# Side-chain changes in a minibinder against an EthD domain protein

The target is an EthD domain-containing protein from Pseudomonadota, possibly a single domain of it. The site spans a helical surface and the neighbouring strands.

Target sequence: MSYAKRIGYLIKRDDLTLEQFHEHWLGTHAELCKKLPGLRRYTTNLIDRDSFPEAGWDGFSELWFDSVEDHDAAFASKEGQELLADTPNFAKSLYGVIVTETRHIWP

Starting 78-residue minibinder: GMSREEQAEFFREQFRRFSKALEDYDDGRIEESEKVFREIAKDLGLNVDDETDIKTVARKLARYFASNIQLYAEDLRR

Structure prediction before any mutation:
Amino acid sequence: MSYAKRIGYLIKRDDLTLEQFHEHWLGTHAELCKKLPGLRRYTTNLIDRDSFPEAGWDGFSELWFDSVEDHDAAFASKEGQELLADTPNFAKSLYGVIVTETRHIWP
Amino acid sequence: GMSREEQAEFFREQFRRFSKALEDYDDGRIEESEKVFREIAKDLGLNVDDETDIKTVARKLARYFASNIQLYAEDLRR
Repeated sequence: MSYAKRIGYLIKRDDLTLEQFHEHWLGTHAELCKKLPGLRRYTTNLIDRDSFPEAGWDGFSELWFDSVEDHDAAFASKEGQELLADTPNFAKSLYGVIVTETRHIWP
Repeated sequence: GMSREEQAEFFREQFRRFSKALEDYDDGRIEESEKVFREIAKDLGLNVDDETDIKTVARKLARYFASNIQLYAEDLRR
């Protein structure tokens, strides 16, 4: 069974507090992300910067699609363009990759 | 080459062009949108030959804009 998983790493804008970054990401941005056509699963993972102050990222999203083609089509859609256009409102850097997920124990 | 701020501005300009071209495509202006898609791909250095269909070009661009992106200058030199 083949599917595509994307991980999107974010670094917070310098001029936002961590609380403002979380609020926008979990609110406005997440609502836009849920509109992506073909999106099957979606999680947002906030890095505990107090415990991990040297982490290079402030968090990462996980998105599942039925295929790489569906992933690419989602980001070419109006919804995908709106999602990407919102990113600078709360993040200074996005690093998005498609990964091969291996589930060694699931659930 | 370009500074990190110049890279971010270049990215934002190409993204704006791509979003506009996608609107043109959705509005039925296919030939115009394809020309712009291929220009953006060339300006970004993406290898897209003349035989690659328009939807594939657009999807390659979408993946590019969803990937490793500097949105703002990270730090100013001190």

All structures and binding outcomes here are computational estimates, and none has been measured.

In the starting model, the binder's first helix rests Phe15, Phe18, Ser19 and Leu22 around target Gln81. In its third helix, Arg63 forms a salt bridge with target Asp72, Ala62 and Ala66 lie against target Phe75, and Ser67, Ile69, Leu71 and Tyr72 make backbone hydrogen bonds to a target strand. Each mutant is built on the best design so far, called the baseline.

## 1. Ser67 to Gly and Ile69 to Phe

Changing Ser67 to Gly and Ile69 to Phe has a neutral predicted effect. Both third-helix positions keep their backbone hydrogen bonds, to target Gly96 and Leu94 respectively. The new ring adds packing against target Leu84, Thr87, Pro88 and Leu94, but binder Ala66, Leu71 and Tyr72 lose contacts, which may cancel the gain. The starting design remains the baseline.

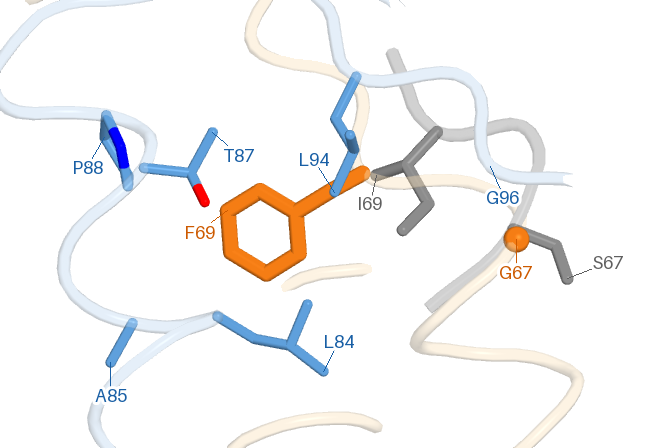
Ser67 to Gly and Ile69 to Phe, with old side chains gray, new ones orange, and target residues including Leu84, Leu94 and Gly96 blue. These views use one predicted model apiece and draw its polar contacts as dashes; only those that persist from model to model count as bonds in the text.

## 2. Phe65 to Val

For Phe65 to Val, the predicted effect is strongly negative. The third-helix ring only grazes target Leu84, yet the mutant cannot be placed reliably on the target. That light contact does not explain the loss; perhaps the ring supports the binder's own fold.

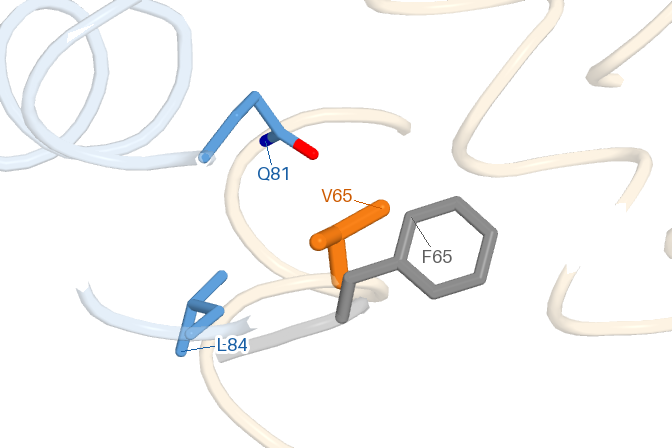
Phe65 to Val near target Gln81 and Leu84.

## 3. Ala62 to Pro

Ala62 to Pro has a large negative predicted effect. Alanine sits against target Phe75 and Ala76, while proline yields no dependable model of the complex. Lacking a backbone amide hydrogen, proline probably distorts the third helix where it meets the target.

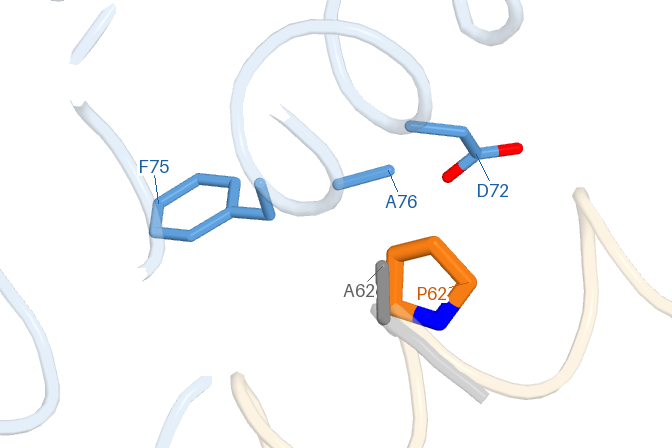
Ala62 to Pro beside target Asp72, Phe75 and Ala76.

## 4. Leu22 to Val and Ala62 to Gly

Together, Leu22 to Val and Ala62 to Gly have a positive predicted effect. First-helix position 22 trades target Ala76 and Gln81 for Lys78, and Gly62 only brushes the surface that alanine pressed against. Binder Phe18 gains target Ala76, and binder Arg59 gains target Glu69 and Ala73. Meanwhile, binder Ala66 loses target Leu84, and binder Tyr72 loses its packing and hydrogen bond with target Lys92.

Smaller side chains may let the helices settle differently, though neither change can be credited alone. Both enter the baseline.

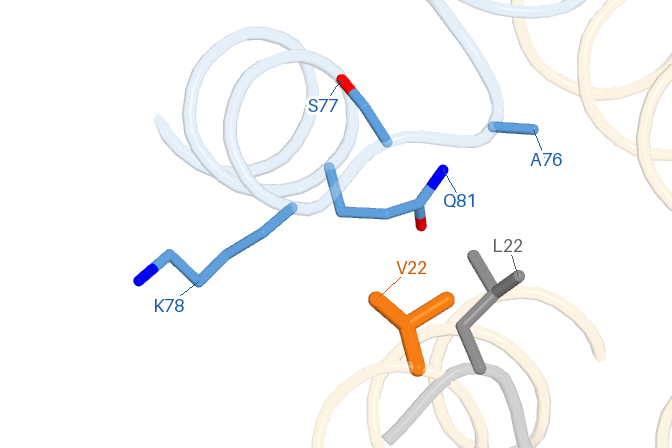
Leu22 to Val with target Ala76, Ser77, Lys78 and Gln81.

## 5. Gln70 to Asn

The predicted effect of Gln70 to Asn is positive. Glutamine at this third-helix position has no lasting target contact, and the shorter amide merely skims target Lys92, so the contacts offer little explanation. Asn70 is carried forward.

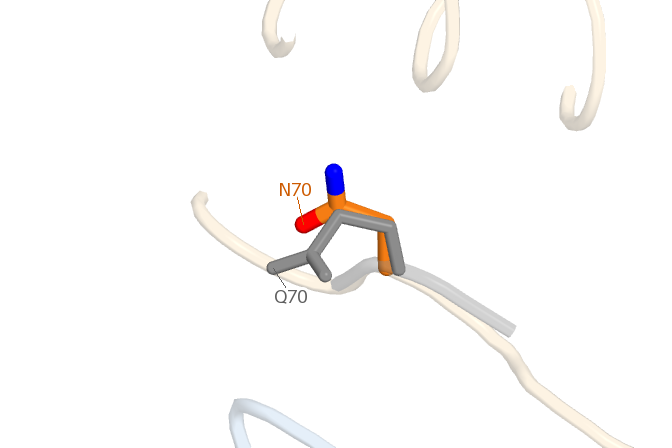
Gln70 to Asn, with no target residue near enough to draw.

## 6. Phe18 to Val

Changing Phe18 to Val gives a sharply negative predicted effect. The ring reaches from the first helix to target Ala76 and Gln81, and without it no convincing bound arrangement emerges. Valine is probably too short to fill that space, and it also suits helices less well.

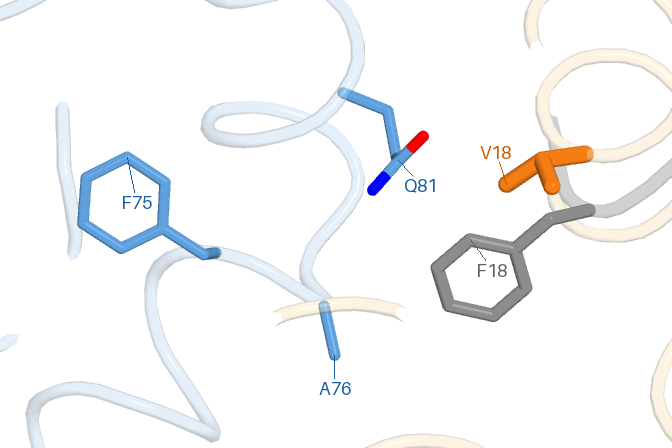
Phe18 to Val facing target Phe75, Ala76 and Gln81.

## 7. Ala73 to Leu

With binder Ala73 changed to Leu, the predicted effect is positive. Alanine makes no consistent target contact, whereas leucine extends from the third helix to target Thr87, Pro88, Lys92, Ser93 and Leu94. Binder Asn70 also gains a hydrogen bond to the backbone of target Leu94, and binder Tyr72 gains packing against target Pro88. The larger hydrophobic side chain appears to fill a recess between target helix and strand. Leu73 joins the baseline.

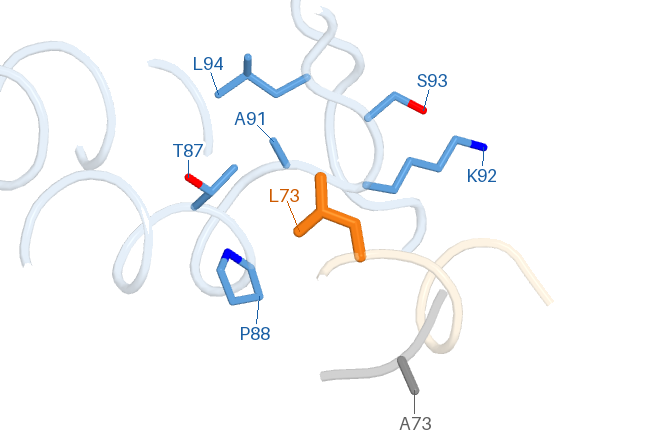
Ala73 to Leu, with the old binder laid onto the new pose, among target residues including Pro88, Lys92 and Leu94.

## 8. Ala58 to Met

Ala58 to Met is neutral in its predicted effect. Either side chain at this third-helix position makes only glancing contact with target Ala76, so the extra length seems to find nothing useful. The baseline keeps alanine.

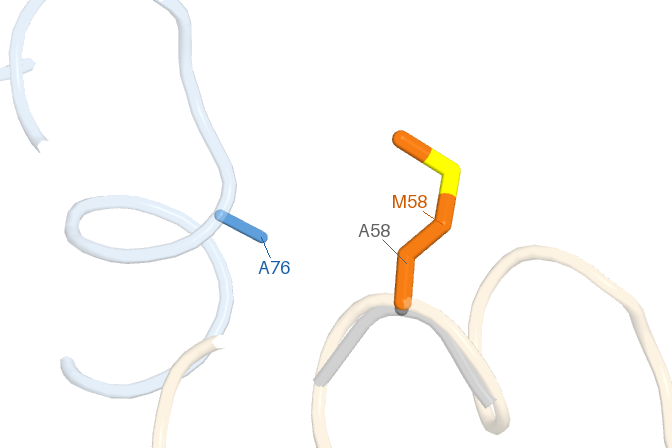
Ala58 to Met near target Ala76.

## 9. Thr56 to Glu

Changing Thr56 to Glu leaves the prediction essentially level. Neither residue engages the target steadily from this part of the third helix, which probably explains why the added charge matters little. Thr56 stays.

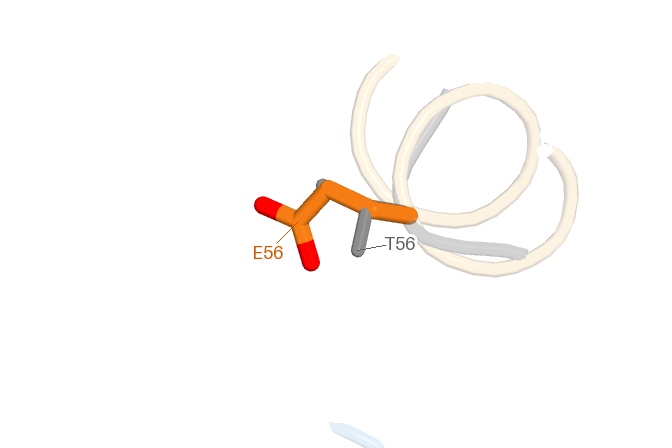
Thr56 to Glu, with no target residue within drawing range.

## 10. Arg63 to Ala and Phe65 to Val

Pairing Arg63 to Ala with Phe65 to Val has a strongly negative predicted effect. Alanine cannot reproduce arginine's salt bridge to target Asp72 or its reach to Ile98, and valine replaces a ring that skims target Gln81 and Leu84. No reliable complex results. Because Phe65 to Val does comparable damage alone, this third-helix pair does not reveal what the salt bridge is worth.

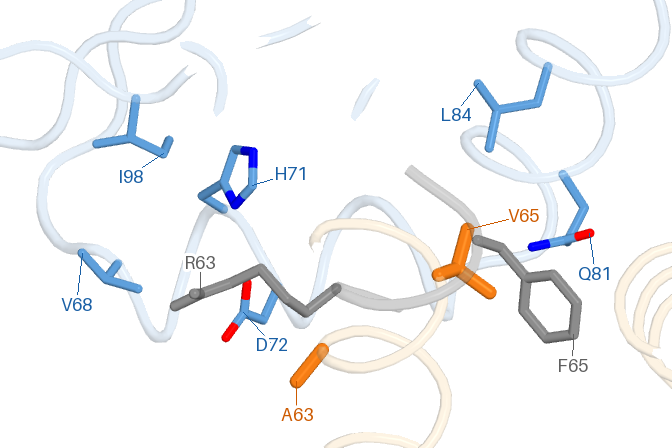
Arg63 to Ala and Phe65 to Val, with target residues including Asp72, Gln81, Leu84 and Ile98.

## 11. Glu9 to Arg

For Glu9 to Arg, the predicted effect is neutral. This first-helix position has no persistent target contact with either charge. Binder Arg77 picks up a hydrogen bond to the backbone of target Lys92 without evident benefit, and the change is not kept.

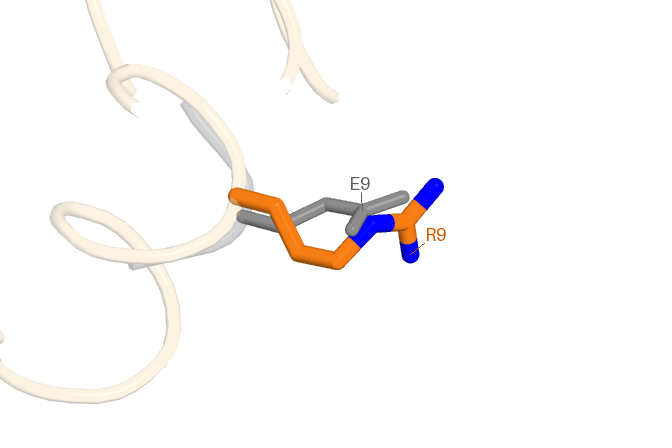
Glu9 to Arg, with no target residue close enough to show.

## 12. Ala58 to Ser

Ala58 to Ser has no appreciable predicted effect. Serine grazes target Ala76 as alanine does, while binder Asn70 adds packing against target Leu94. Position 58 thus seems to tolerate both a small polar and a long hydrophobic side chain. The baseline is unchanged.

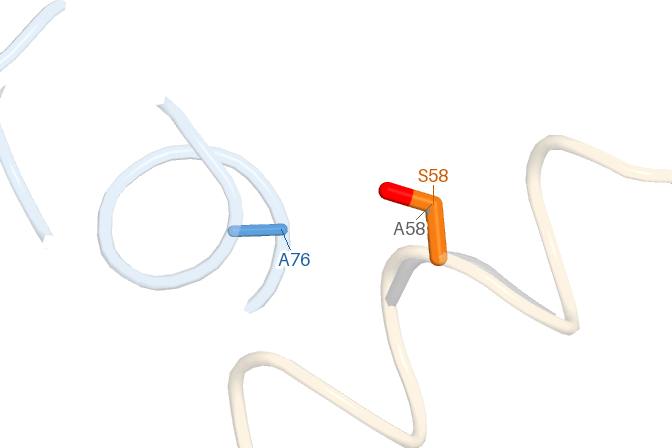
Ala58 to Ser beside target Ala76.

## 13. Phe65 to Tyr and Leu73 to Ile

The predicted effect of Phe65 to Tyr with Leu73 to Ile is strongly negative. Tyrosine still brushes target Leu84 but no longer Gln81. Of the target patch that leucine covers, isoleucine retains only Pro88, and binder Tyr72 loses its own contact with that proline. Branching nearer the backbone may fit the recess poorly, though the added hydroxyl at position 65 could also be responsible.

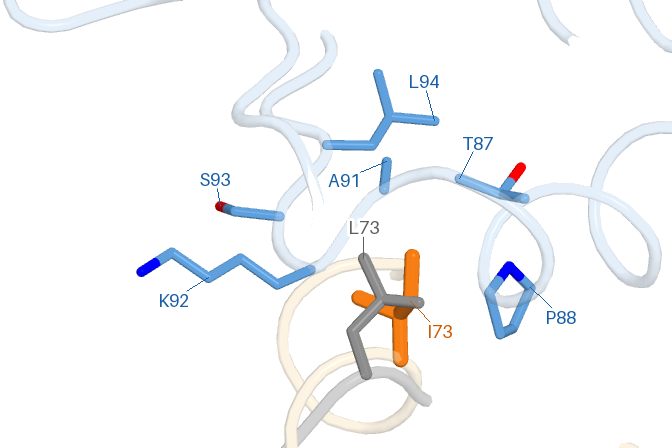
Leu73 to Ile among target residues including Thr87, Pro88 and Leu94.

## 14. Asn70 to Gln

Returning Asn70 to Gln has a neutral predicted effect. The hydrogen bond to the backbone of target Leu94 gives way to a faint contact. Asparagine's earlier advantage is not evident here, possibly because Leu73 now secures this region. The baseline retains Asn70.

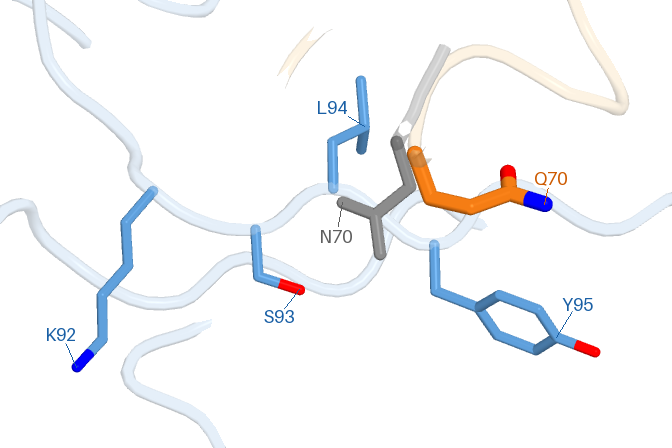
Asn70 to Gln alongside target Lys92, Ser93, Leu94 and Tyr95.

## 15. Asp26 to Glu

With Asp26 changed to Glu, the predicted effect is negligible. Aspartate on the first helix scarcely reaches target Lys78. The longer glutamate lies against that lysine but also approaches target Glu79, so attraction and repulsion may offset each other. Asp26 stays.

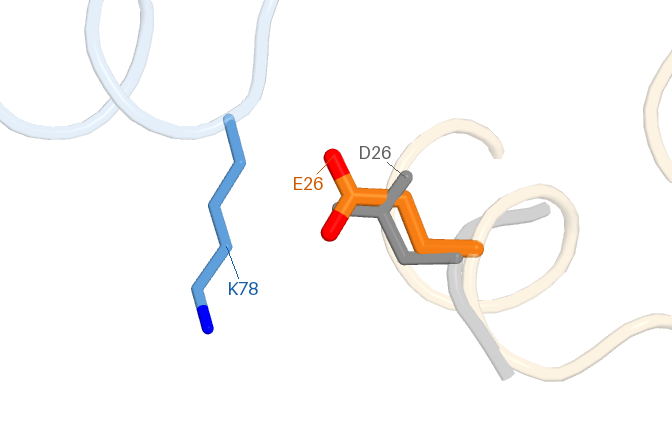
Asp26 to Glu next to target Lys78.

## 16. Ala66 to Lys and Leu73 to Ser

Combining Ala66 to Lys with Leu73 to Ser produces a large negative predicted effect. In the baseline, Ala66 nestles against target Phe75 and hydrogen-bonds through its backbone to target Arg6, while Leu73 covers the patch around target Pro88. The mutant has no trustworthy placement. Lysine may crowd a tight spot near a positive charge, and serine may leave the recess empty, but their contributions cannot be separated.

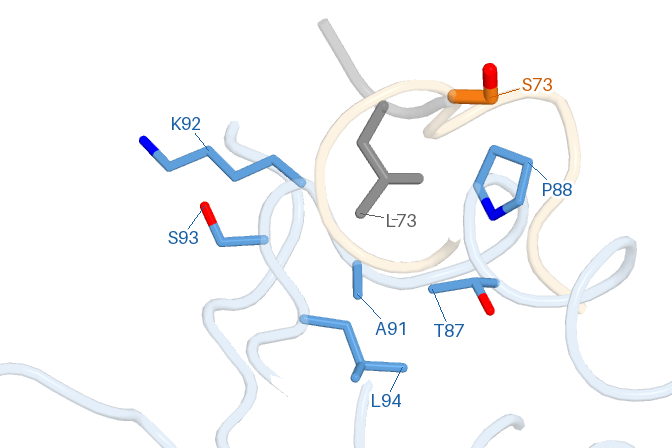
Leu73 to Ser, with the mutant laid onto the baseline pose, near target residues including Pro88, Lys92 and Leu94.

## The resulting design

The best design is mutant 7, which carries Leu22 to Val, Ala62 to Gly, Gln70 to Asn and Ala73 to Leu. Relative to the start, their combined predicted effect is strongly positive, and the interface is modelled with confidence.

Final sequence: GMSREEQAEFFREQFRRFSKAVEDYDDGRIEESEKVFREIAKDLGLNVDDETDIKTVARKLGRYFASNINLYLEDLRR

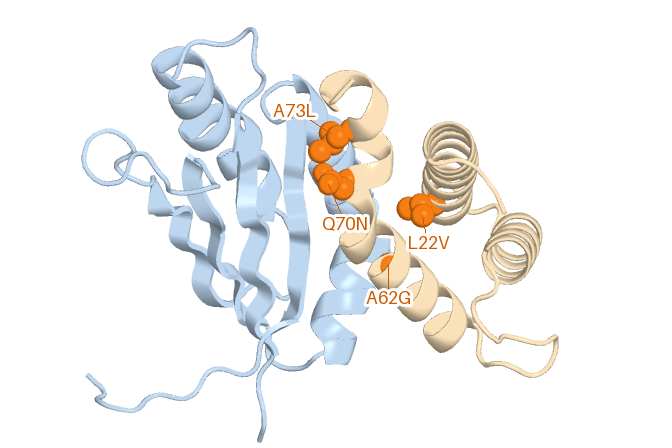
The final complex, with the target pale blue, the binder pale orange and side chains that differ from the start as orange spheres.

## What the predictions favor

On the binder's first helix, the favored design has aromatic Phe15 and Phe18 over the target surface around Ala76, Gln81 and Leu84, with Ser19 hydrogen-bonding to target Gln81. On the third helix, long, positive Arg59 and Arg63 meet the target's acidic Glu69 and Asp72, and small Ala66 fits against target Phe75. Smaller residues at binder positions 22 and 62 are favored as a pair.

The clearest packing gain comes from leucine at binder position 73, between target Pro88 and Leu94. Binder Ile69, Tyr72, Leu76 and Arg77 extend that packing, while the hydrogen bond from binder Asn70 appears dispensable.

The predictions favor keeping binder Phe18 and Phe65, despite the latter's slight contact, and avoiding proline at position 62. They also caution against isoleucine or serine at 73, tyrosine at 65 and lysine at 66, although these appear only in paired changes. The changes tried at peripheral binder positions 9, 26, 56 and 58 offer no predicted gain.